The target is RecR, a bacterial protein involved in recombinational DNA repair, here from Pseudomonadota. The site combines a helical face with a neighbouring strand and the loops and helices around it, and the binder is a nanobody (VHH).

Target sequence: MRDLLDVKRDPATLCVVEAPVDVMAIEQSASFRGHYYVLMGHLSPIDGIGPEQLGLDALCERFDAGEINEVILATNPTVEGEATAYYISERARSAEITVSRIAHGVPLGGELEYTDANTLAHALSGRTVMRE

Starting nanobody: EVQLVESGGGLVQAGGSLRLSCAASGFTVSGEFFYWYRQAPGKEREWVAAIDDEGPRIYADSVKGRFTISRDNSKNTVYLQMNSLKPEDTAVYYCNVLLEIEPRDYQSYWGQGTQVTVSS

Residues are numbered sequentially along each chain, not by an antibody scheme. All structures and binding verdicts come from computed predictions of the interface, with no experiment behind them.

Q: In the starting nanobody, CDR3 residue Leu98 rests against target Pro20 and Val23, Asp105 hydrogen-bonds to target His35 and forms a salt bridge with Arg62, and Ser108 hydrogen-bonds to target Glu27. What does L98R/D105L/S108P do?

A: Predicted binding is greatly reduced, and the starting design remains the current lead. The variant cannot be placed reliably on the target. A charge in a hydrophobic contact or the loss of polar bonds could be responsible, but the trial does not separate them.

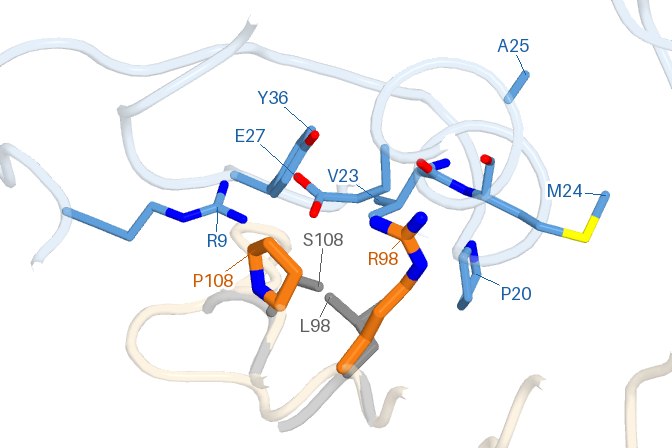
L98R and S108P, overlaid on the earlier pose near target Pro20, Val23 and Glu27, with old side chains gray, new ones orange and target residues blue. The close-ups each come from a single predicted structure, whose polar contacts are dashed; the text counts only contacts that most of the models share.

Q: Binder Tyr35, in CDR1, hydrogen-bonds to the backbone of target Pro20 and lies against Met24. In CDR3, Leu98 meets target Pro20 and Val23, while Pro103 grazes target Tyr37. How does Y35L/L98I/P103T fare?

A: It is a much poorer predicted binder, again with no trustworthy pose. Leucine cannot supply tyrosine's hydrogen bond, and isoleucine branches closer to the backbone than leucine, but no single substitution can be blamed.

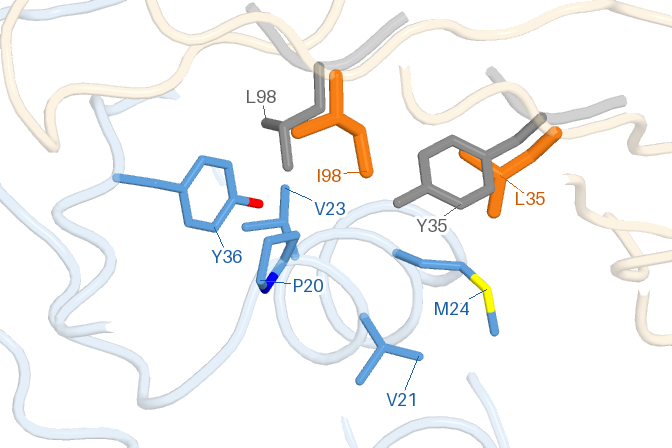
Y35L and L98I beside target Pro20, Val23 and Met24.

Q: Binder Asp105 makes polar contacts with target His35 and Arg62. What follows from D105F?

A: Predicted binding is greatly improved, and this becomes the current lead. Phe105 nestles among target Leu14, Tyr37, Leu59 and Arg62. Binder Glu102 takes over the salt bridge to Arg62, while binder Gln107 leaves target Arg9. The ring probably covers a hydrophobic patch that aspartate leaves unused, and the target's charge still has a partner.

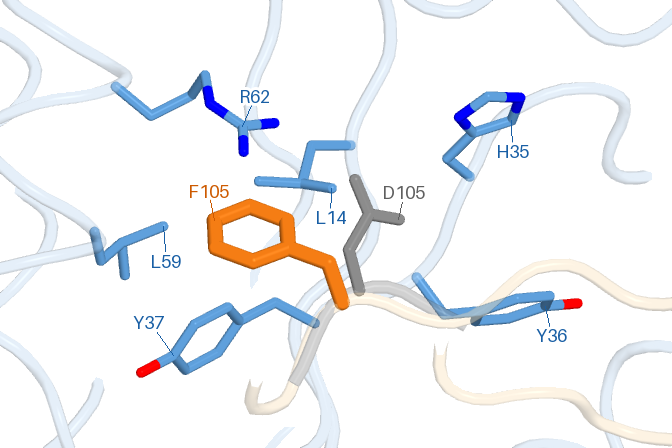
D105F among target Leu14, Tyr37, Leu59 and Arg62.

Q: CDR1 residue Phe33 touches target Pro20. CDR3 residue Arg104 lies along target Tyr37, Leu54 and Gly55, pairs backbone to backbone with Val38, and hydrogen-bonds to the backbone of Leu39, Gln53 and Leu54. With binder Phe105 on its hydrophobic patch, what does F33Y/R104Y/F105Y bring?

A: A predicted loss. Tyr33 adds contact with target Met40, but Tyr104 keeps only the packing and backbone pairing, and Tyr105 no longer meets target Leu59. Arginine's missing hydrogen bonds or a hydroxyl in a nonpolar spot may be the cause.

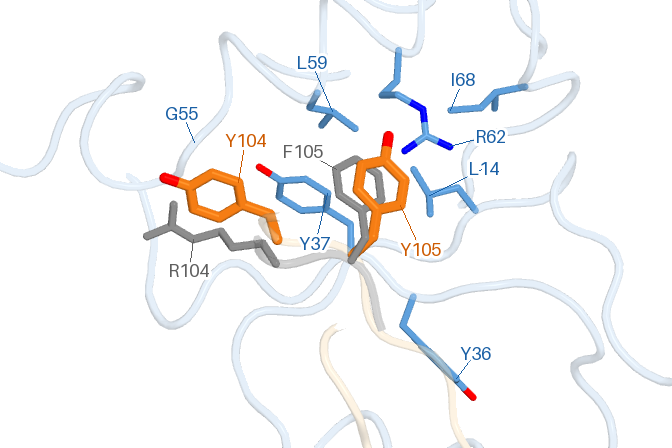
R104Y and F105Y near target Leu14, Tyr37, Gly55 and Arg62.

Q: Binder Tyr106, in CDR3, pairs its backbone with target Tyr36 and lays its ring on Val38 and Met40. What is the effect of Y106D?

A: Predicted affinity is far lower. Asp106 keeps the backbone bond but loses the packing, and binder Arg104 loses its bonds to target Val38 and Leu39. New contacts elsewhere do not compensate. A short, charged side chain likely suits this nonpolar surface poorly and unsettles the neighbouring loop.

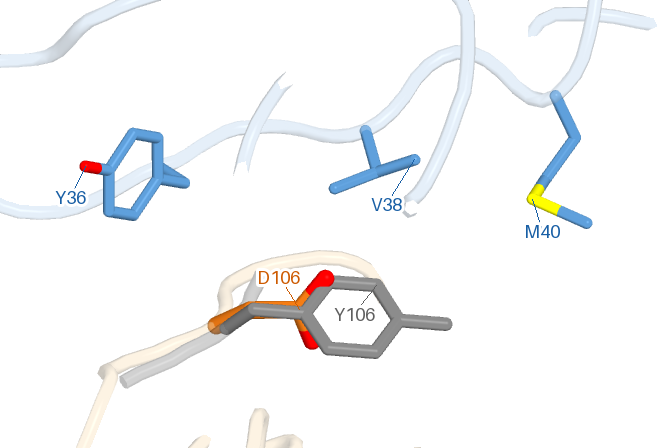
Y106D beside target Tyr36, Val38 and Met40.

Q: Binder Arg104 both packs against the target and hydrogen-bonds to its backbone. How does R104L compare?

A: It is a poorer predicted binder. Leu104 retains contact with target Tyr37 and the backbone pairing with Val38, but loses Leu39, Gln53, Leu54 and Gly55. This suggests that a pure hydrocarbon falls short where the target offers polar backbone groups.

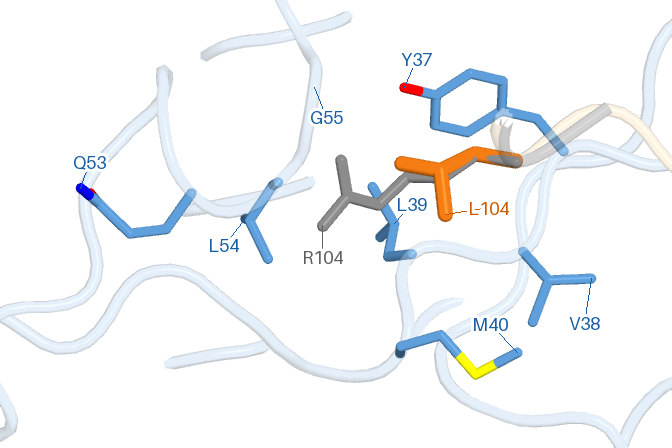
R104L with target Tyr37, Val38, Leu39, Gln53 and Leu54.

Q: Binder Phe33 touches target Pro20, binder Phe105 covers the patch around target Leu14, and binder Tyr106 covers target Val38 and Met40. What happens with F33R/F105E/Y106M?

A: Predicted binding is reduced. Arg33 still touches target Pro20, and Met106 meets target Pro20 and Val38 but not Met40. Glu105 trades hydrophobic packing for bonds to target His35 and Arg62, and binder Glu102 loses its salt bridge. This return to an aspartate-like arrangement plausibly contributes, though its share is unknown.

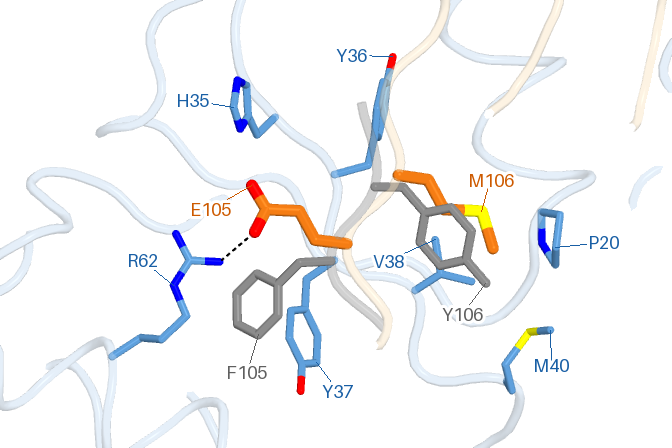
F105E and Y106M near target Pro20, His35, Val38 and Arg62.

Q: Binder Phe33 leans on target Pro20. What does F33Y do alone?

A: Predicted binding is essentially unchanged, and the current lead stays. Tyr33 makes the same contact, so the hydroxyl appears to add little. The loss with F33Y/R104Y/F105Y therefore more likely arises in CDR3.

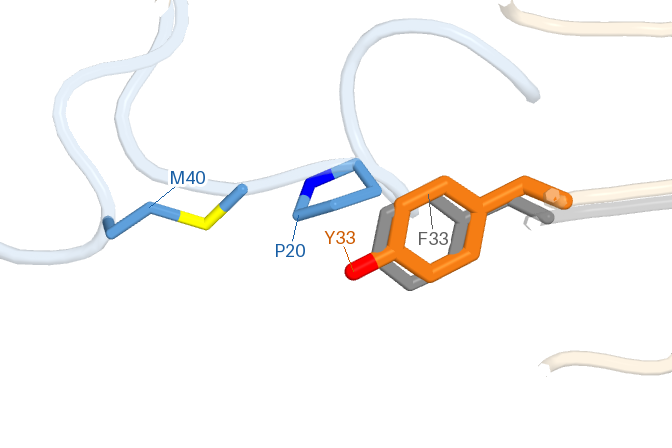
F33Y beside target Pro20 and Met40.

Q: Binder Tyr106 spans target Val38 and Met40. What comes of Y106I?

A: A large predicted loss. Ile106 keeps target Val38 and the backbone bond to Tyr36 but misses Met40. Binder Phe33 also leaves target Pro20, and framework residues Tyr37 and Trp47 lose contacts with target Met24. Hydrophobicity alone seems insufficient, and reach and shape probably matter too.

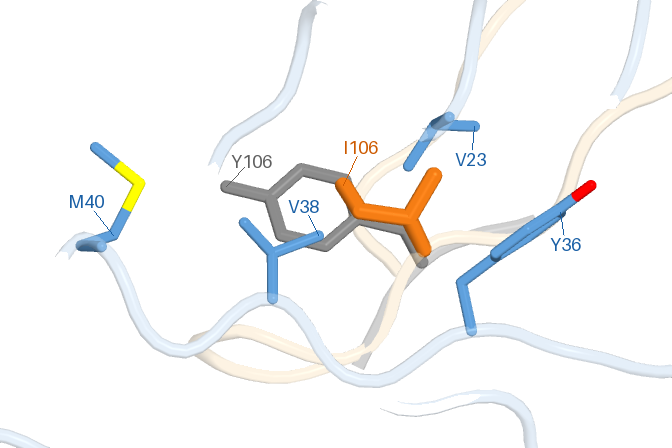
Y106I with target Val23, Tyr36, Val38 and Met40.

Q: Binder Phe33 contacts target Pro20, CDR2 residue Gly55 has no lasting target contact, and CDR3 residue Gln107 rests on target His35. How does F33Y/G55N/Q107T turn out?

A: Predicted affinity is higher, and all three substitutions enter the current lead. Tyr33 and Thr107 keep the same partners, Asn55 stays out of steady contact, and binder Glu44 loses a hydrogen bond to target Asn118. These contacts do not explain the gain. Since F33Y alone is neutral, the other substitutions or the combination presumably account for it.

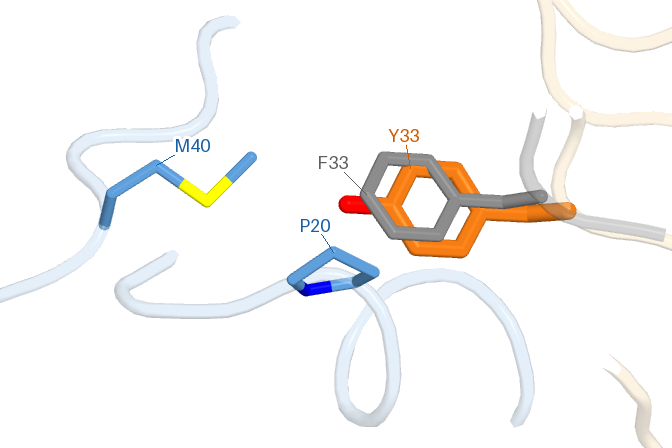
F33Y near target Pro20 and Met40.

Q: Binder Arg104 now lies against target Tyr37 and Leu54, with its bonds to the target backbone intact. What does R104N do?

A: Predicted binding is about the same, so arginine stays. Asn104 gives up target Leu39, Gln53 and Leu54, but keeps Tyr37 and the pairing with Val38, and adds a side-chain hydrogen bond to the Val38 backbone. Set beside leucine, this suggests that bonding to the target backbone matters more here than charge or length.

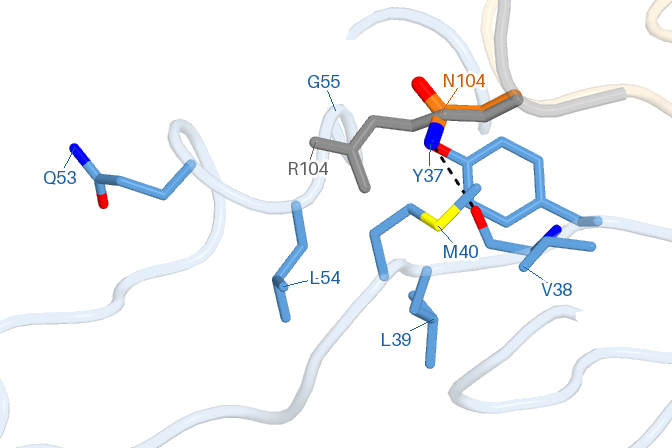
R104N with target Tyr37, Val38, Leu39 and Leu54.

Q: Binder Phe105 contacts target Leu14, Tyr37, Leu59 and Arg62. What is the result of F105D in this background?

A: Predicted affinity is lower. Asp105 recovers its bonds to target His35 and Arg62, while the ring's packing and the salt bridge from binder Glu102 disappear. Hydrophobic coverage again appears worth more than direct charge pairing at this position.

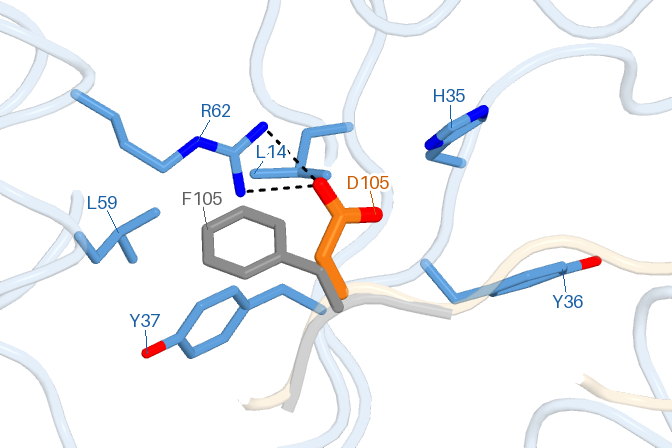
F105D among target Leu14, His35, Tyr37, Leu59 and Arg62.

Q: Binder Pro56, in CDR2, makes no persistent contact with the target. How does P56G fare?

A: Predicted binding is effectively unchanged, and the substitution is not kept. Gly56 is no more engaged than proline, so added flexibility here seems to matter little.

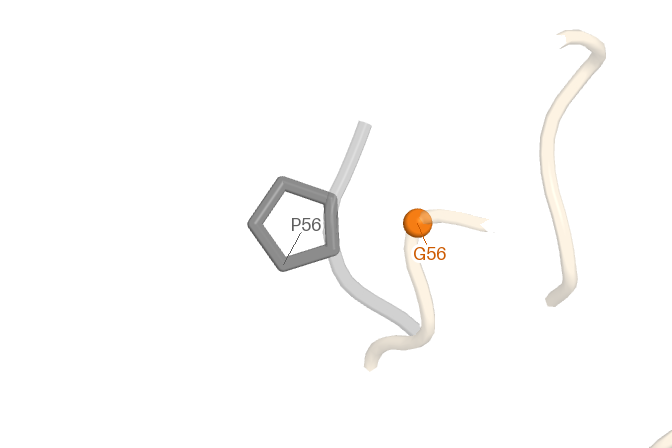
P56G, with the old binder overlaid on the new pose and no target residue near enough to draw.

Q: Binder Tyr33 touches target Pro20, CDR2 residue Ile58 brushes target Met24, and binder Leu98 sits on target Pro20 and Val23. What follows from Y33S/I58L/L98F?

A: The variant is a far poorer predicted binder. Ser33 and Leu58 make no stable contact, Phe98 keeps leucine's partners, and binder Trp47 loses its backbone hydrogen bond to target Gln28. Removing a ring from Pro20 or crowding it with another could each contribute.

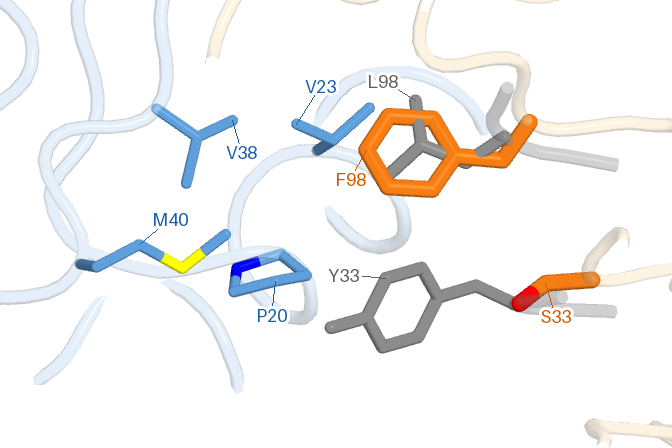
Y33S and L98F near target Pro20, Val23, Val38 and Met40.

Q: Binder Ile58 only skims target Met24, CDR3 residue Leu99 has no regular target partner, and binder Thr107 rests on target His35. What does I58D/L99K/T107S do?

A: There is no clear predicted gain or loss, and the current lead stands. Asp58 and Lys99 do not engage the target, and Ser107 lightly brushes target Arg9 and His35. The charges are probably tolerated because they lie outside the core interface.

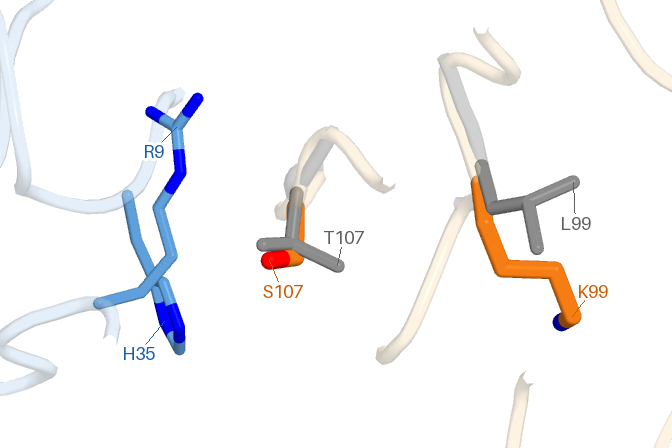
T107S and L99K, with target Arg9 and His35.

Q: Binder Tyr106 still covers target Val38 and Met40. How does Y106D behave with F33Y/G55N/Q107T in place?

A: Predicted binding is again sharply reduced. Asp106 keeps the backbone bond to target Tyr36 and touches Val38, but loses Met40. Binder Tyr35 regains its bond to target Pro20, while binder Glu44 approaches the like-charged target Asp116. The repeated result supports a need for a large, mostly nonpolar side chain here.

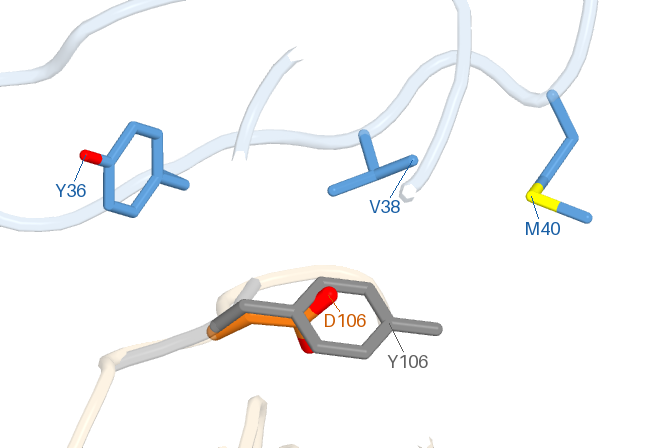
Y106D near target Tyr36, Val38 and Met40.

The best design overall comes from the tenth trial and carries F33Y/G55N/D105F/Q107T. It is a far better predicted binder than the start, with a confidently modelled interface.

Final nanobody: EVQLVESGGGLVQAGGSLRLSCAASGFTVSGEYFYWYRQAPGKEREWVAAIDDENPRIYADSVKGRFTISRDNSKNTVYLQMNSLKPEDTAVYYCNVLLEIEPRFYTSYWGQGTQVTVSS

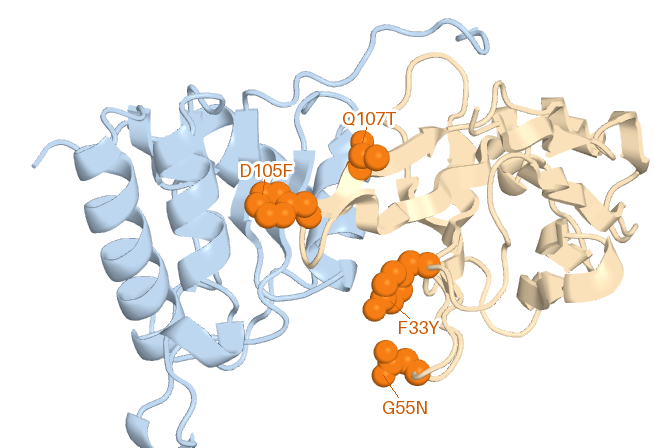
The final complex, with the target pale blue, the binder pale orange and side chains that differ from the start as orange spheres.

Against this target, the predictions favor a CDR3 that pairs its backbone with target Tyr36 and Val38, with binder positions 104 to 106 carrying the interface. Position 104 does best with a side chain that hydrogen-bonds to the target backbone, either arginine or asparagine. Position 105 favors phenylalanine against target Leu14, Tyr37 and Leu59, leaving Arg62 to pair with binder Glu102. Position 106 favors tyrosine across target Val38 and Met40.

Binder Tyr33, Tyr35, Tyr37, Trp47, Leu98, Ser108 and Trp110 cover the target helix from Pro20 to Gln28. Their individual worth is less certain, although phenylalanine and tyrosine serve equally at position 33. Binder positions 56, 58, 99 and 107 appear tolerant. The predictions argue against acidic residues at 105 or 106, isoleucine at 106, leucine at 104, and combined changes that disturb the packing around target Pro20 and Val23.